Shaping a minibinder against a lipocalin-like protein

A glutamate on one strand of the target, a lipocalin-like protein from Spirosoma, lay beneath both aromatic and polar side chains of a 67-residue helical minibinder. All structures here were computed, and each outcome was read from a model's rating of the interface, with nothing measured.

Target sequence: MKQYLSLVVATLFVISACKTNAPVPETDLTLGLTGVYPLTSYQSGAVVRPLPDGAYSMKFTTSRLDNTHLSAVLTVTETPGSFDVATYTFELTRGSTADSLVNVSVQGTPVGSMSARTMDVTVQWDGRTRRVKAAR

Starting binder: NNDDSEEEIARKLRDLYEENDVQIKFFIRMFLRFIEKGGSEEEIRQFRRSLRRFLRKFFRKLRKILA

In silico complex, binder last:
Amino acid sequence: MKQYLSLVVATLFVISACKTNAPVPETDLTLGLTGVYPLTSYQSGAVVRPLPDGAYSMKFTTSRLDNTHLSAVLTVTETPGSFDVATYTFELTRGSTADSLVNVSVQGTPVGSMSARTMDVTVQWDGRTRRVKAAR
Amino acid sequence: NNDDSEEEIARKLRDLYEENDVQIKFFIRMFLRFIEKGGSEEEIRQFRRSLRRFLRKFFRKLRKILA
């Protein structure tokens, strides 16, 4: 029992020492961009649907894949259920705008932008191109 | 409106569908989930309430286009 505890402590110490020698991380464009972005509208063609509409709502949920990529899951909810409509990999690049916007591409195609509080992207699901706006 | 051309009516019908197609697909997928896996009495009641509310609004708009 005591012998195993000493081995565990020594192992943890070695792991910590290795971490202090790790390479400097690259700039992380995903900082502040993970989490839930509730949709405020989506647009198909000329038609804009404001959201939420009572219990009917949609959201993007983002999570970090690496310094320049987010997983973004689009979900529709209306009591008593919800389901994921689509999943995207958002490819991030630093924008030139003064508004702290990050440029978003999907599969190499520019689709829009996002910030810590907003998202405005044009994506495709069910064979339809739709402009999605969100804010938190 | 009774004065609308056939092209205007068709455009209004297309716009109504495009406004609602995601929500329609949600209801279809929920109905199929209940057929496959069942649902609690409360879940089914909530689904019917949500569906009734949606259909009332949808058909009101539809009647307005066709009137």

The binder's first helix ran across the target's strands, including that glutamate, Glu78, while its second met the loop at Thr79 and Pro80. Each variant was compared with the parent sequence, the best design up to that point.

F27Y scored far below the parent sequence. The binder's Phe27, on the first helix, had packed against the target's Glu78, and tyrosine hydrogen-bonded to it instead. The new bond may not have repaid the cost of taking water from a hydroxyl and a carboxylate.

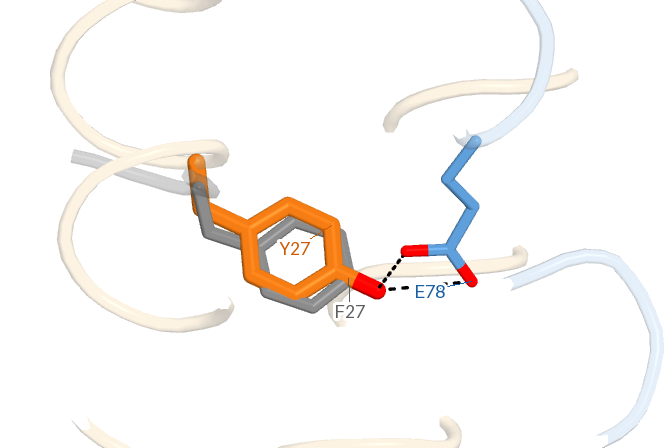
F27Y beside the target's Glu78, with the old side chain gray, the new one orange and target residues blue. Dashes in these pictures mark polar contacts in a single prediction; the description keeps to bonds found in a majority of the models.

E19Y/M30L was superior by the score and became the parent sequence. On the first helix, Tyr19 kept the glutamate's packing on the target's Val47 and Arg49 and its backbone hydrogen bonds to Tyr42 and Arg49. Leu30 reached the target's Pro80, Gly81 and Phe83, whereas methionine had met only Gly81. Broader nonpolar cover may have helped, but neither replacement was tested alone.

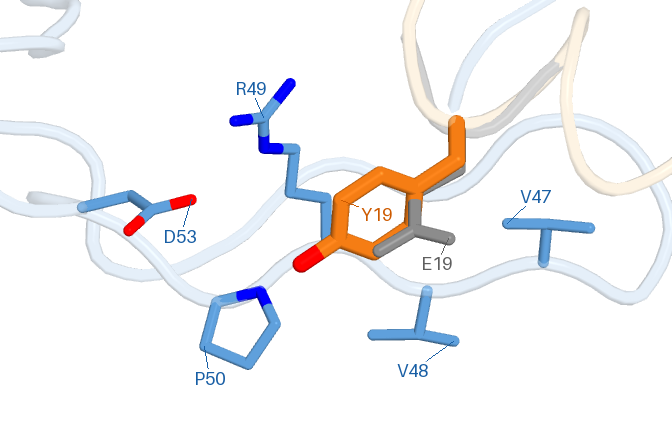
E19Y with the target's Val47, Arg49, Pro50 and Asp53.

E18D/F26Y left the score about level and was not kept. The shorter acid at binder position 18 preserved the salt bridge to the target's Arg128. Tyr26 still touched the target's Val76 and Phe83 but traded Glu78 and Gly81 for Val85, suggesting some latitude for an aromatic ring here.

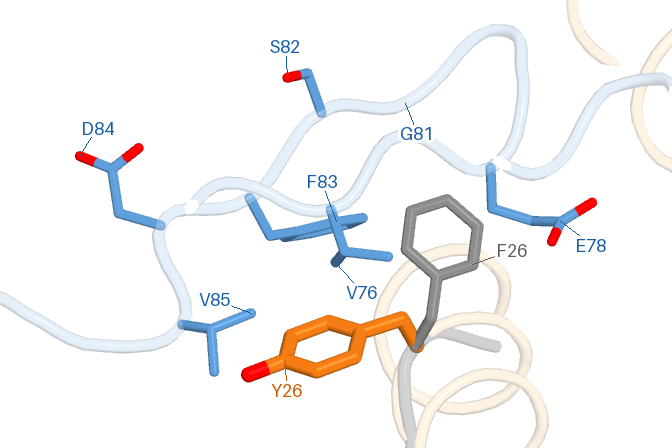
F26Y among the target's Val76, Glu78, Gly81, Phe83 and Val85.

Q23A/L30V was predicted to be very harmful, and no reliable complex emerged. The binder's Gln23 had hydrogen-bonded to the target's Arg49 and Glu78 and rested on Tyr56. Alanine cannot form those bonds, and valine has less reach than Leu30 toward the target's Phe83, so either loss could have mattered.

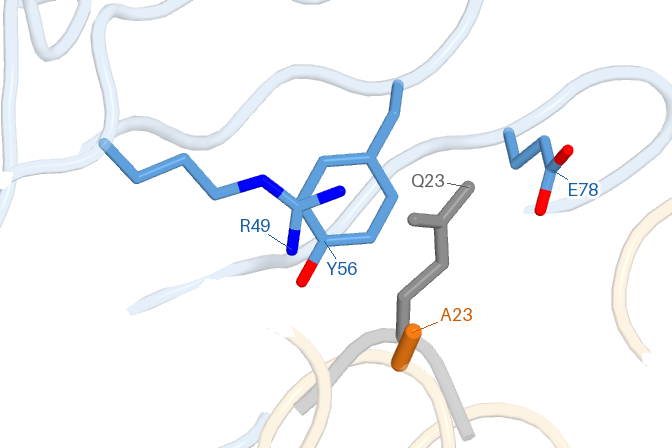
Q23A near the target's Arg49, Tyr56 and Glu78.

Y19W fell far below the parent sequence, with no dependable placement on the target. The binder's Tyr19 had lain against the target's Val47 and Arg49, where the wider double ring perhaps could not fit.

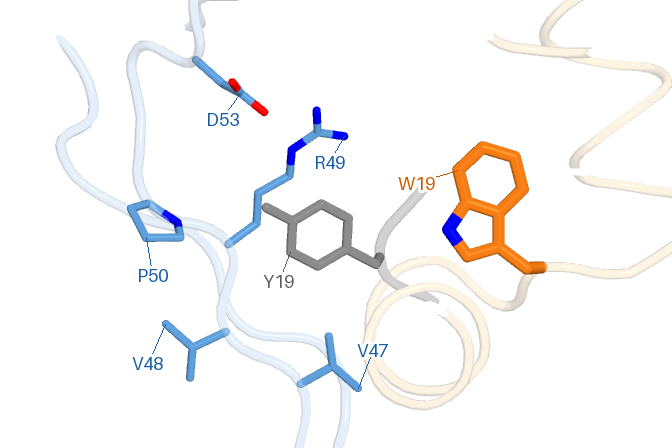
Y19W laid onto the earlier pose, near the target's Val47, Arg49 and Pro50.

E18A/Y19K was greatly inferior by the score, and its binding mode was uncertain. Alanine removed the acid that paired with the target's Arg128, while lysine put a positive charge in place of the ring beside Arg49. Their separate costs remained unknown.

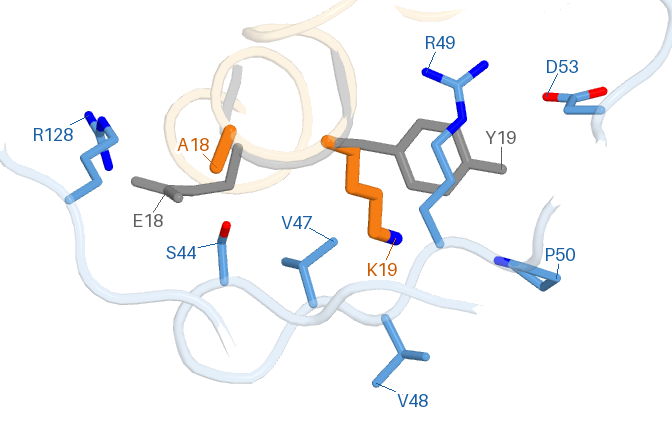
E18A/Y19K laid onto the earlier pose, near the target's Val47, Arg49 and Arg128.

F26E scored much lower, leaving the model unable to dock the binder confidently. The binder's Phe26 had covered the target's Val76, Glu78, Gly81 and Phe83. Glutamate probably both stripped away that cover and brought a negative charge too near Glu78.

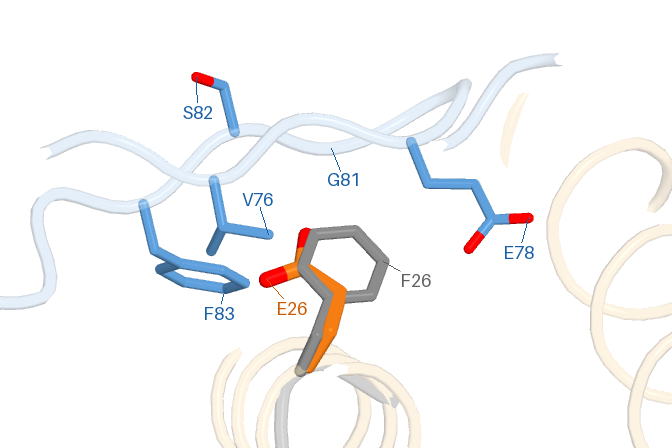
F26E laid onto the earlier pose, among the target's Val76, Glu78, Gly81 and Phe83.

Y19R/V22I was predicted to be harmless, but the parent sequence stayed. Arg19 kept the packing on the target's Val47 and Arg49 despite approaching the latter's like charge, so a positive residue was not forbidden here. Ile22, one turn along the helix, retained the target's Val76 and Trp125 and exchanged Met58 for Tyr42 and Arg130.

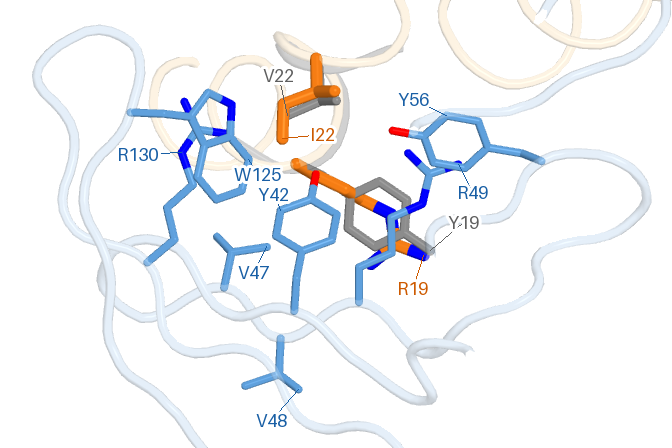
Y19R/V22I with the target's Tyr42, Val47, Arg49, Trp125 and Arg130.

R29K/L30M was inferior by the score. Lys29 packed on the target's Phe83 as arginine had, and Met30 met Pro80, Gly81 and Phe83 as leucine had. These unchanged partners offered no explanation for the decline.

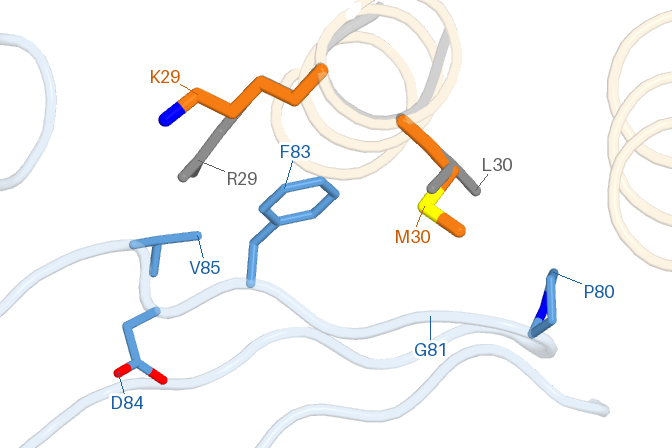
R29K/L30M beside the target's Pro80, Gly81 and Phe83.

E18K/F27V was predicted to do great harm, and no trustworthy complex was found. Lysine reversed the binder charge facing the target's Arg128, and valine removed the ring lying on Glu78. Repulsion, lost packing or both could have been responsible.

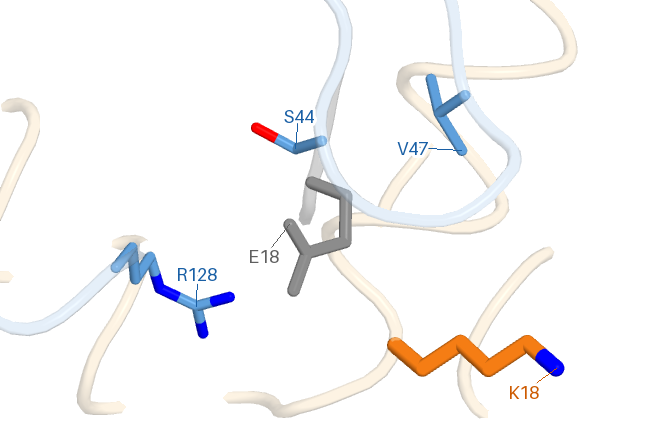
E18K laid onto the earlier pose, near the target's Ser44, Val47 and Arg128.

R29K scored above the parent sequence and was carried forward. Lys29 still lay on the target's Phe83. Elsewhere, the binder's Lys25, Phe26 and Ser50 gained packing on the target's Asp126, Thr77 and Glu78, respectively, while Tyr19 lost its bond to Tyr42. The benefit may have come from this resettling. Since lysine alone helped, the earlier decline with R29K/L30M pointed to methionine, whose flexible chain may suit the patch less well than leucine.

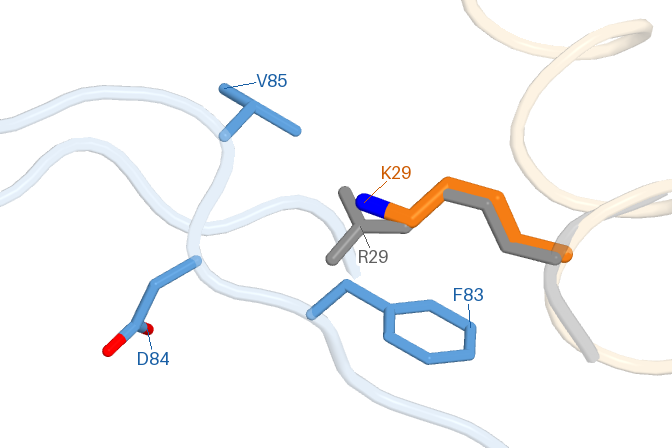
R29K next to the target's Phe83, Asp84 and Val85.

Y17Q/Y19V was far inferior by the score and gave no credible arrangement. The binder's Tyr17 had only grazed the target's Arg128, whereas Tyr19 had stretched along Val47, Val48, Arg49 and Pro50. Short, branched valine seemed the likelier cause, although it was not tested separately.

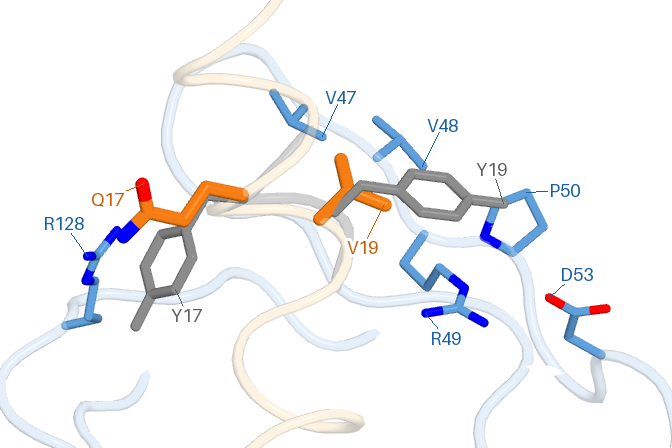
Y17Q/Y19V laid onto the earlier pose, near the target's Val47 to Pro50 and Arg128.

D21Q made little difference to the score and was set aside. The binder's Asp21 had formed a salt bridge with the target's Arg130, while glutamine hydrogen-bonded to it and packed on Arg128. A neutral polar partner apparently sufficed.

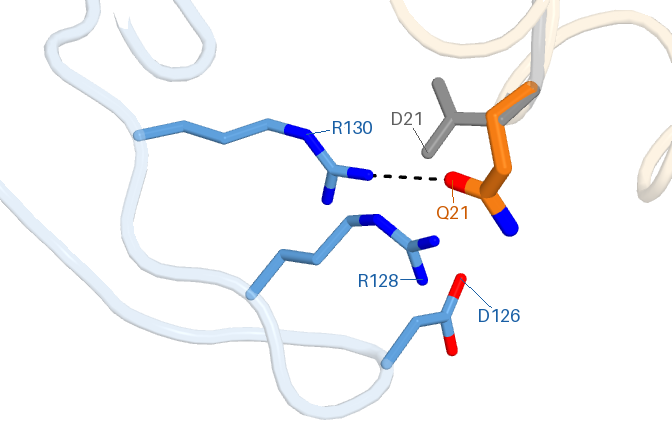
D21Q near the target's Asp126, Arg128 and Arg130.

Y19W/L30S scored far lower, with the binder's position unresolved. Tryptophan at 19 had already been damaging alone. Small, polar serine would also be expected to uncover the target's Pro80 and Phe83, but its own effect could not be judged.

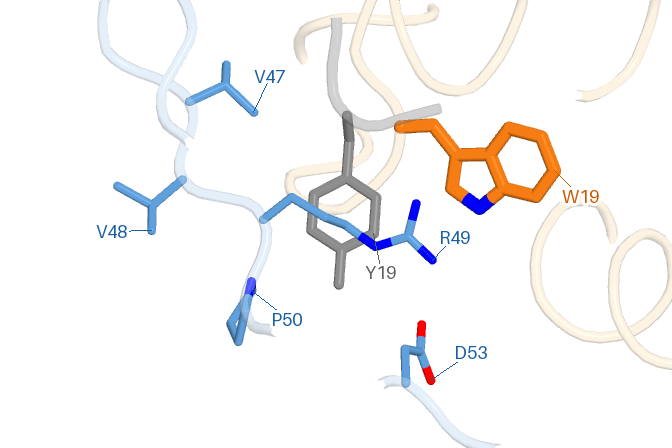
Y19W laid onto the earlier pose, beside the target's Val47, Arg49 and Pro50.

F47R was predicted to be strongly harmful, yielding no convincing interface. The binder's Phe47, on the second helix, had packed on the target's Pro80. Aromatic rings stack well against proline, and a flexible, charged arginine probably lost that fit or disturbed the binder's own packing.

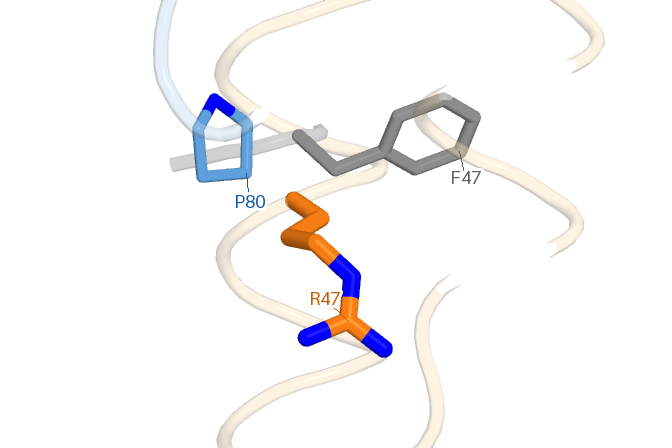
F47R laid onto the earlier pose, beside the target's Pro80.

D15E was neutral by the score and was not adopted. Both acids, early in the binder's first helix, packed on the target's Val47, so the extra length seemed to add little.

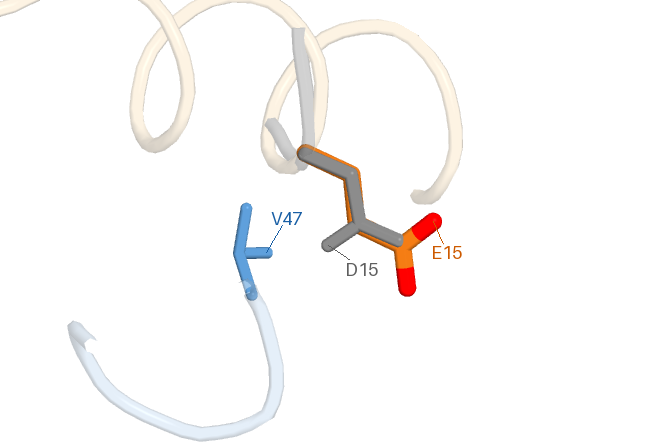
D15E beside the target's Val47.

The best design overall carried E19Y/R29K/L30M's first two replacements with leucine at 30, that is, E19Y/R29K/M30L. It scored far above the starting binder, and its predicted interface was confident.

Final binder: NNDDSEEEIARKLRDLYEYNDVQIKFFIKLFLRFIEKGGSEEEIRQFRRSLRRFLRKFFRKLRKILA

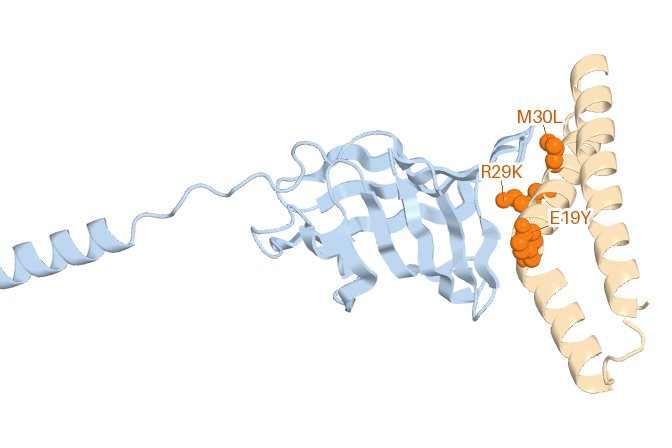
The final complex, with the target pale blue, the binder pale orange and the changed side chains as orange spheres.

For this target, the predictions favor nonpolar cover from Val76 to Phe83: an aromatic ring at binder position 26, leucine at 30, and phenylalanine at 27 and 47 against the target's Glu78 and Pro80. Lysine is preferred to arginine at 29. Tyrosine at 19 suits the strand around the target's Arg49, and arginine was tolerated there alongside Ile22. Valine at 22 supplies packing on the target's Trp125. An acid at 18 facing the target's Arg128 and glutamine at 23 bridging Arg49 and Glu78 seem worth keeping, though each was lost only in paired replacements. Positions 15 and 21 accepted conservative changes. The predictions argue against tryptophan at 19, glutamate at 26, tyrosine at 27, methionine at 30 and arginine at 47.